A lone cysteine sits in a loop of arsenate reductase (glutaredoxin) from Bacteroidota, with several arginines around it. That loop and the neighbouring surface are the site addressed here by a helical minibinder of 70 residues. Every structure and every effect on binding described below comes from computation, not from measurement.

Target sequence: MTTIYHNPRCGKSREGLAIMEQSGQEFQIIKYLDTPLSKEDIQKLLKKLQYKPIELIRQKETIWKEHFKGKELSDEQIIEAMVQYPKLIERPIVVVGNKAVVGRPPEKIKDLL

Starting binder sequence: NEEEEIRDEKAADLLMPLLEALFPTLEARERFLERELRRHRAMGGRAGRRAARVTDNMLGAVRFEIRRRQ

A model of the two together, with the target as the first chain:
Amino acid sequence: MTTIYHNPRCGKSREGLAIMEQSGQEFQIIKYLDTPLSKEDIQKLLKKLQYKPIELIRQKETIWKEHFKGKELSDEQIIEAMVQYPKLIERPIVVVGNKAVVGRPPEKIKDLL
Amino acid sequence: NEEEEIRDEKAADLLMPLLEALFPTLEARERFLERELRRHRAMGGRAGRRAARVTDNMLGAVRFEIRRRQ
Repeated sequence: MTTIYHNPRCGKSREGLAIMEQSGQEFQIIKYLDTPLSKEDIQKLLKKLQYKPIELIRQKETIWKEHFKGKELSDEQIIEAMVQYPKLIERPIVVVGNKAVVGRPPEKIKDLL
Repeated sequence: NEEEEIRDEKAADLLMPLLEALFPTLEARERFLERELRRHRAMGGRAGRRAARVTDNMLGAVRFEIRRRQ
């Protein structure tokens, strides 16, 4: 199953979606800000990305700076932050089978196609 | 840069409820935002480019919803 985790208000996410549409492959779109990701969902994404949790965090978000920055956080606590505050999750994320990328720059998506 | 992206996203988030209150249909929202986008791009400069990015983020969300209805 090919999936894009998409934020329509984000330019990079829209560029990623355009790449997916141009590929001719069938895929699913998840609006992760509207349909909350579970802890298990995030863990699976991190495994496919081969990311430590901190690598998926948009660290310049006000939420991160105000609630989390400067604290000594375990990987579990960082994952819980993404569950509680989905805006912290970097996007777009594209999943193809057991592999994933963050489309920043969006051209990285082509590596999975 | 990421700080500018976040600022632009917040501006769009604040403006979307006003857009929805003023324009009851997705198509009316799209037409308004397309006109505003053209205006901001024609203005140019740093302020015009920033306003264009905010407008484009809002327009992207509206267009996505229009296509999802199919």

The binder's first helix lies against target R58, K60, R91 and R104, its third helix meets target P8, R14 and K31, and both reach target R9. Each variant is compared with the reference, the best design so far, which at first is the starting binder.

What happens when D56K reverses the charge of a third-helix aspartate that forms a salt bridge with target R14? The substitution is predicted to be tolerated, with no real gain, and the reference stays. The lysine hardly reaches R14, which suggests that this particular bridge contributes little.

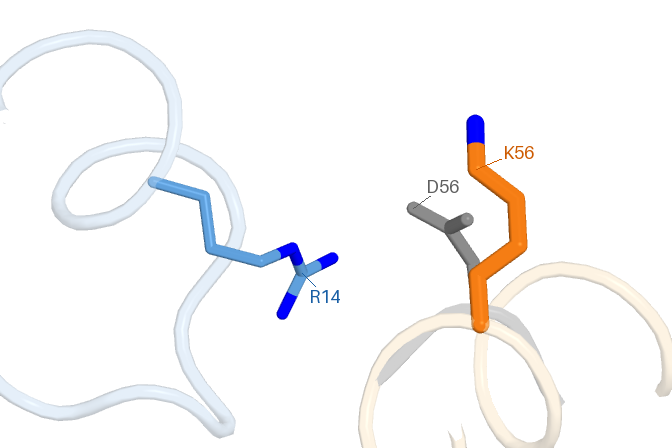
D56K beside target R14, with the old side chain in gray, the new one in orange and the target residue in blue. Throughout, dashed lines are the polar contacts of just the one model drawn; the text goes by what most predictions agree on, which may be fewer bonds.

Farther along that helix, binder R68 only brushes target K31, so how does R68E fare? It is expected to enhance affinity and becomes the reference. The glutamate forms a salt bridge with K31, while binder E65 loses its own and binder A61 shifts from target P8 toward R9. Replacing a like charge near the lysine with an opposite one probably explains the gain.

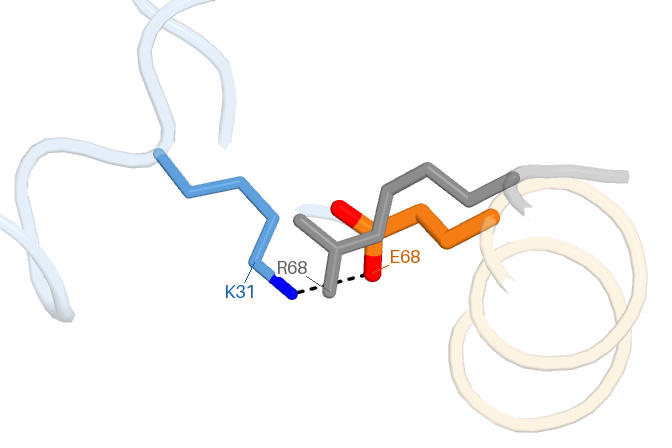
R68E next to target K31.

Binder N57 rests against target R9 and hydrogen bonds to its backbone and to target R14. What does N57D do? This variant is predicted to bind more tightly and is carried forward. The aspartate loses the backbone bond but stays against R9 and forms a salt bridge with R14. Nearly the same shape, now negatively charged, seems well suited to a spot between arginines.

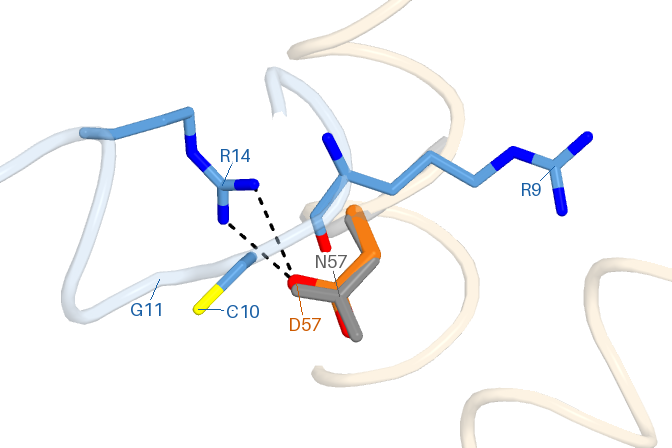
N57D among target R9, C10, G11 and R14.

What if E2Q, A61V and F64Y arrive together? Binder E2 leans on target K60, A61 grazes target P8 and R9, and F64 nestles among target H6, P8, L17, I29 and K31. The variant comes out far behind in the prediction and is dropped. Q2 adds hydrogen bonds to the target backbone, V61 presses on R9 while binder D57 loses that contact, and Y64 keeps the ring's neighbours. Crowding by the valine or a poorly placed tyrosine hydroxyl could be responsible, but no single substitution can be blamed.

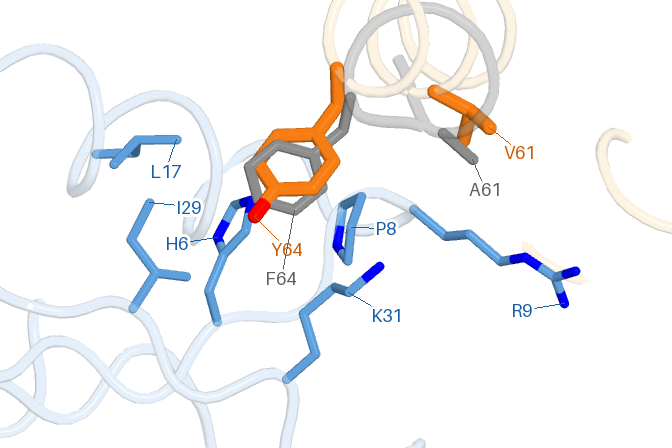
F64Y and A61V with target H6, P8, R9, L17, I29 and K31.

Does it matter if E2D shortens the glutamate that lies against target K60, at the start of the first helix? Predicted binding is essentially unchanged, so the reference stands. The aspartate still touches K60, and the extra reach appears unnecessary.

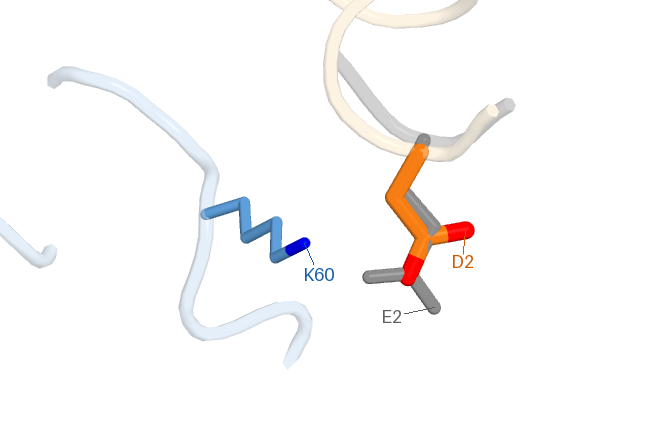
E2D beside target K60.

Binder K10, in the first helix, hydrogen bonds to target T62. How does the interface take K10E? The substitution is expected to reduce affinity and is not kept. The bond to T62 survives, but the new carboxylate sits near target E61, and binder E5 loses a salt bridge with target R91. Local repulsion is a likely cause, since even a largely basic site has acidic spots.

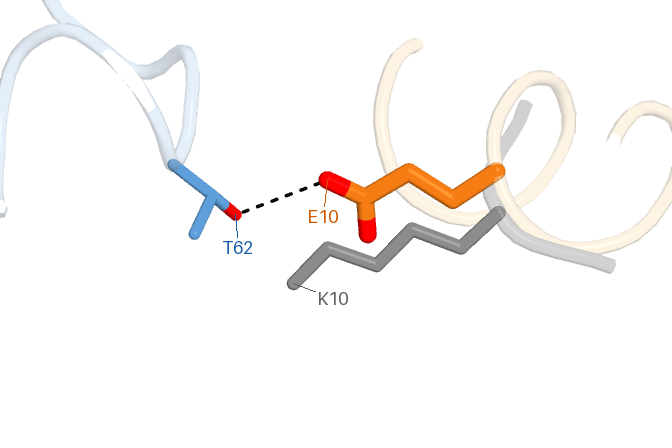
K10E next to target T62.

What follows from R46P, at a position early in the third helix that has no lasting contact with the target? The proline is predicted to be tolerated, without displacing the reference. It makes no steady contact either, though binder A61 settles against target P8. Proline is often accepted near the beginning of a helix, which may be why it costs so little.

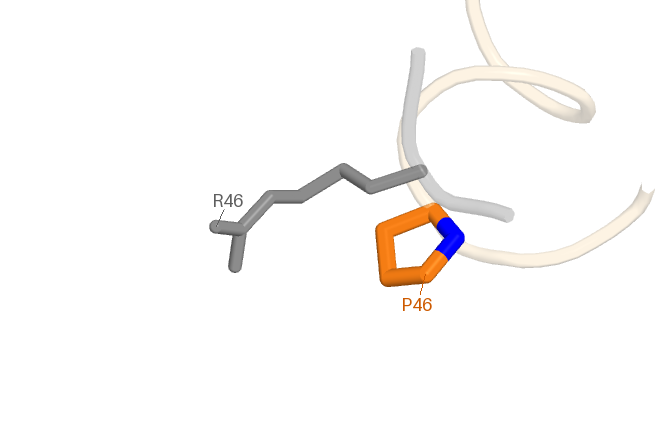
R46P, with no target residue near enough to be drawn.

Binder E2 touches target K60, A12 skims target R9, and D13 forms salt bridges with target R9 and K87. Where do E2D, A12V and D13S together leave the design? It comes out ahead in the prediction, and all three enter the reference. D2 stays on K60, V12 now lies against R9, and S13 gives up the bridges and scarcely meets R9. Since E2D alone makes little difference, the gain probably comes from the other two, perhaps through valine covering the arginine's hydrocarbon stem, but their effects are not separated.

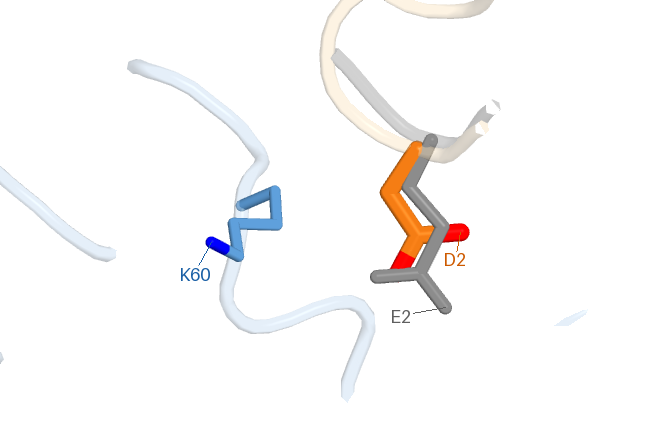
E2D, one of this variant's substitutions, beside target K60.

Binder D57 lies against target R9 and pairs with target R14, so what happens when D57G removes its side chain? The variant is predicted to bind more weakly, and the aspartate stays. Glycine makes only glancing contact with target P8, R9 and R14, and binder M16 loses its hold on R9. The missing charge pair is a plausible cause, and glycine may also loosen the helix.

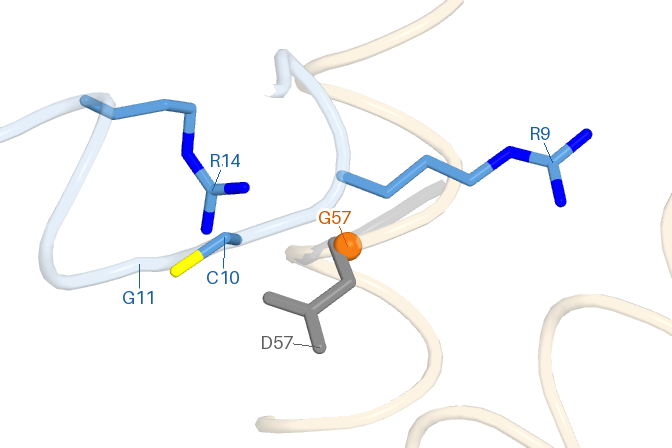
D57G among target R9, C10, G11 and R14.

How does F64L fare, trading the ring that sits among target H6, P8, L17, I29 and K31 for a smaller hydrophobic group? It is predicted to be severely damaging and is discarded. Leucine reaches only P8 and K31. This largely nonpolar patch apparently needs a side chain broad enough to span it, and hydrophobicity alone does not suffice.

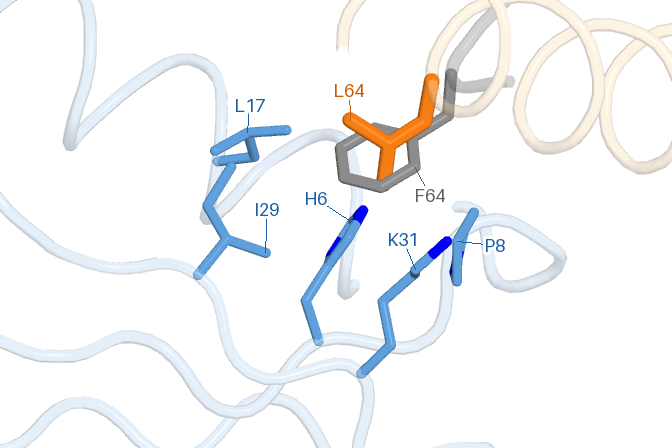
F64L with target H6, P8, L17, I29 and K31.

In the first helix, binder M16 rests on target R9. What does the bulkier M16W bring? Expected affinity stays about level, and the reference keeps methionine. Tryptophan lies against the same arginine, which binder A61 now touches too. The position seems to have room for a large ring without rewarding it.

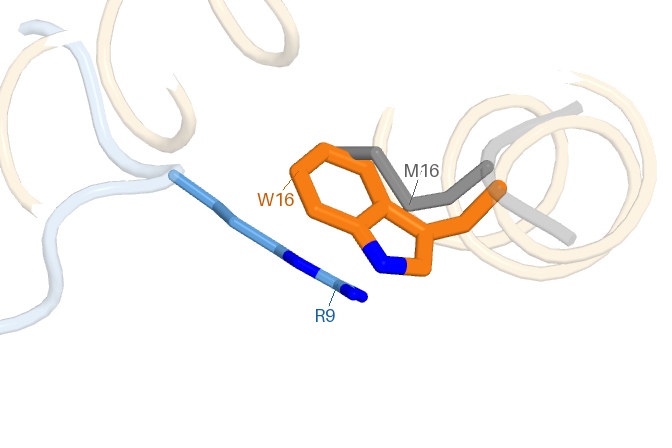
M16W beside target R9.

What if D57R puts an arginine in place of the aspartate that touches target R9 and bridges to target R14? This variant is far less likely to bind, by the model, and is set aside. No reliable bound arrangement emerges, so its contacts are unknown. A long, positive side chain between target arginines would presumably bring both crowding and repulsion.

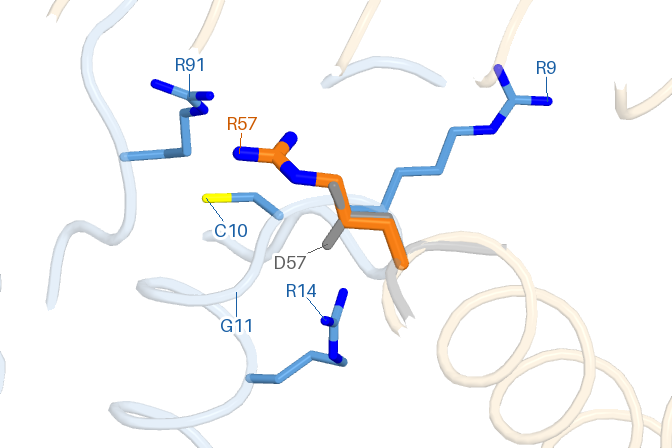
D57R laid onto the reference's pose, with target R9, C10, G11, R14 and R91.

Binder D57 pairs with target R14, G60 lies just within reach of target P8 and R14, and E68 pairs with target K31. What comes of combining D57E, G60N and E68M? The set is expected to reduce affinity sharply and is not adopted. The model cannot place this binder with confidence. A longer acid at 57, added bulk at 60 and a lost charge at 68 could each contribute, and this variant cannot tell them apart.

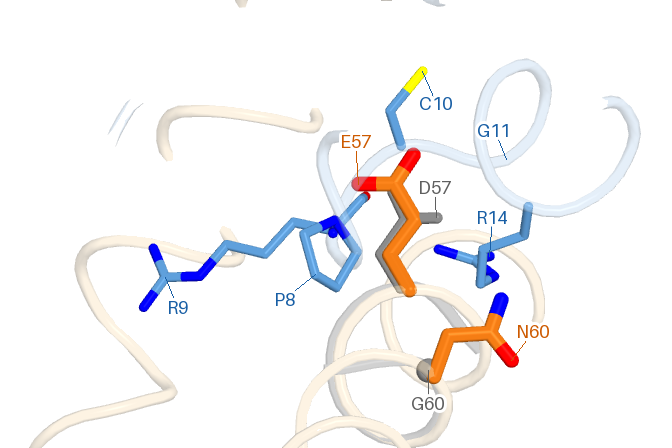
D57E and G60N laid onto the reference's pose, with target P8, R9, C10, G11 and R14.

Binder E5 forms salt bridges with target R91 and R104, so how does the aromatic substitution E5Y compare? The variant is predicted to bind much more weakly, and glutamate remains. Tyrosine finds no steady partner, binder E3 loses its bridge to target K60, and binder I6 parts from target E61. The charge at position 5 appears to anchor this end of the first helix.

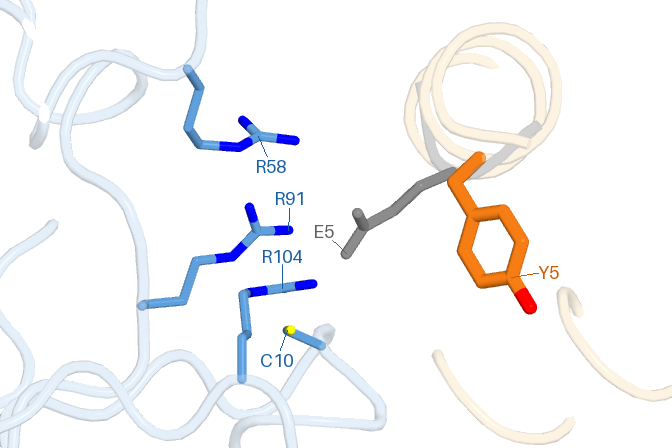
E5Y with target C10, R58, R91 and R104.

What does A61D do to the third helix, where the small alanine sits against target P8? It falls far behind in the prediction and is left out. The aspartate lies against target R9 and forms a salt bridge with it, but binder E68 loses its bridge to target K31. A larger, charged group may shift the helix at a close-fitting spot, so a new salt bridge need not be a net gain.

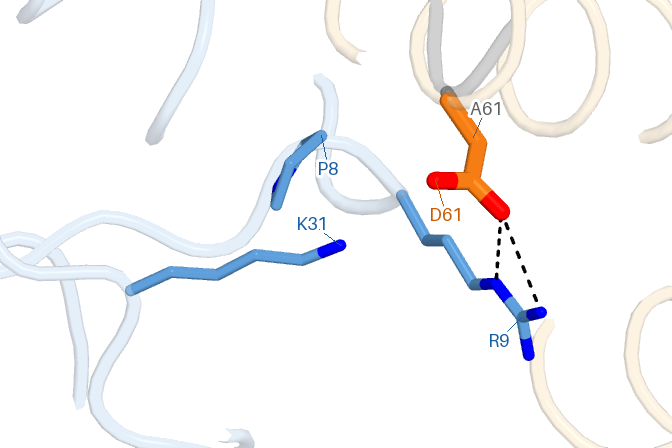
A61D with target P8, R9 and K31.

Binder G60 grazes target P8 and R14, while R67 and E68 form salt bridges with target E21 and K31 respectively. What is the effect of G60A, R67Q and E68K together? The combination is predicted to be highly damaging, and the reference holds. There is no trustworthy complex to inspect. Q67 would forfeit a charge pair, K68 would face another lysine, and A60 might crowd the target, though the share of each is unknown.

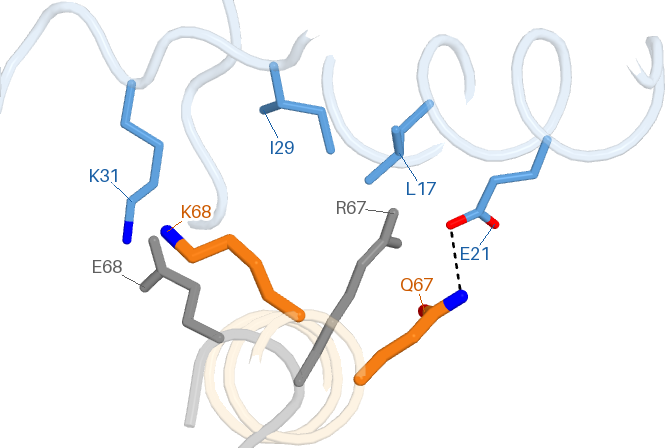
R67Q and E68K with target L17, E21, I29 and K31.

And how does L19P fare, at a first-helix leucine with no persistent target contact? By the model, the variant is much less likely to bind, so leucine stays. The prediction settles on no dependable placement, and interface contacts do not explain the loss. Proline probably disturbs the helix or the binder's own packing.

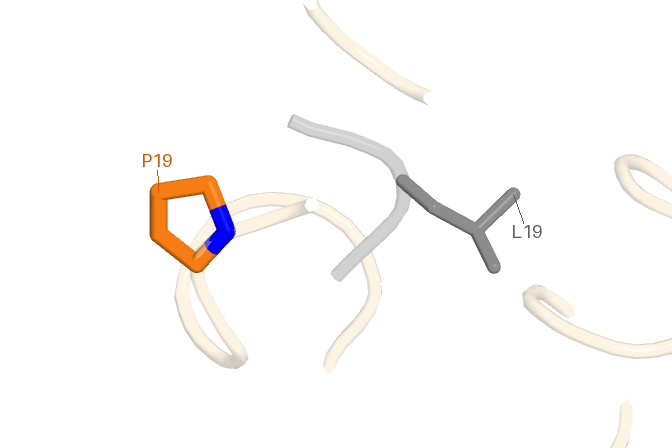
L19P laid onto the reference's pose, with no target residue near enough to be drawn.

The best design overall carries E2D, A12V, D13S, N57D and R68E. It comes out far ahead of the starting binder in the prediction, and its interface is modelled with confidence.

Final binder sequence: NDEEEIRDEKAVSLLMPLLEALFPTLEARERFLERELRRHRAMGGRAGRRAARVTDDMLGAVRFEIRERQ

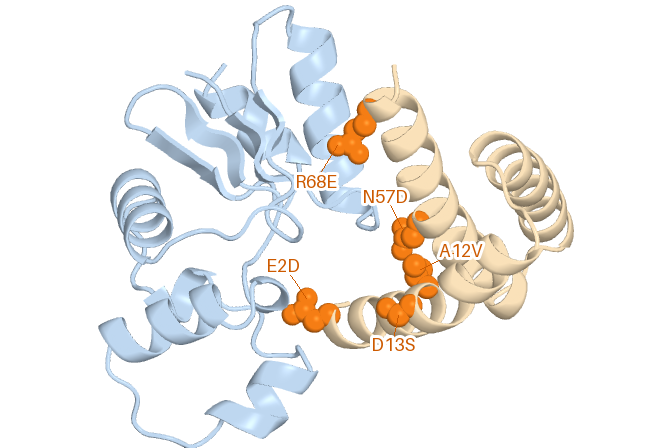
The whole final complex, with the target in pale blue, the binder in pale orange and the side chains that differ from the start as orange spheres.

Against this target, the predictions favor well-placed acids together with a broad hydrophobic anchor. On the binder, that means glutamate at 5 for target R91 and R104, aspartate at 57 between target R9 and R14, glutamate at 68 for target K31, and phenylalanine at 64 across the patch around target L17 and I29. Nonpolar side chains at 12 and 16 suit target R9, although valine at 12 is supported only in company with serine at 13. Binder E9 pairs with target R58 and R91, and binder R67 with target E21, but neither is tested alone. Binder positions 2, 16, 46 and 56 allow some latitude.

The predictions disfavor an acid at binder position 10 near target E61, loss of the acid at 5 or 57, a smaller side chain at 64, aspartate at 61 and proline at 19. They also lean toward keeping glycine at 60 and alanine at 61, where the third helix passes the target's cysteine loop, though the evidence for position 60 comes only from combined substitutions.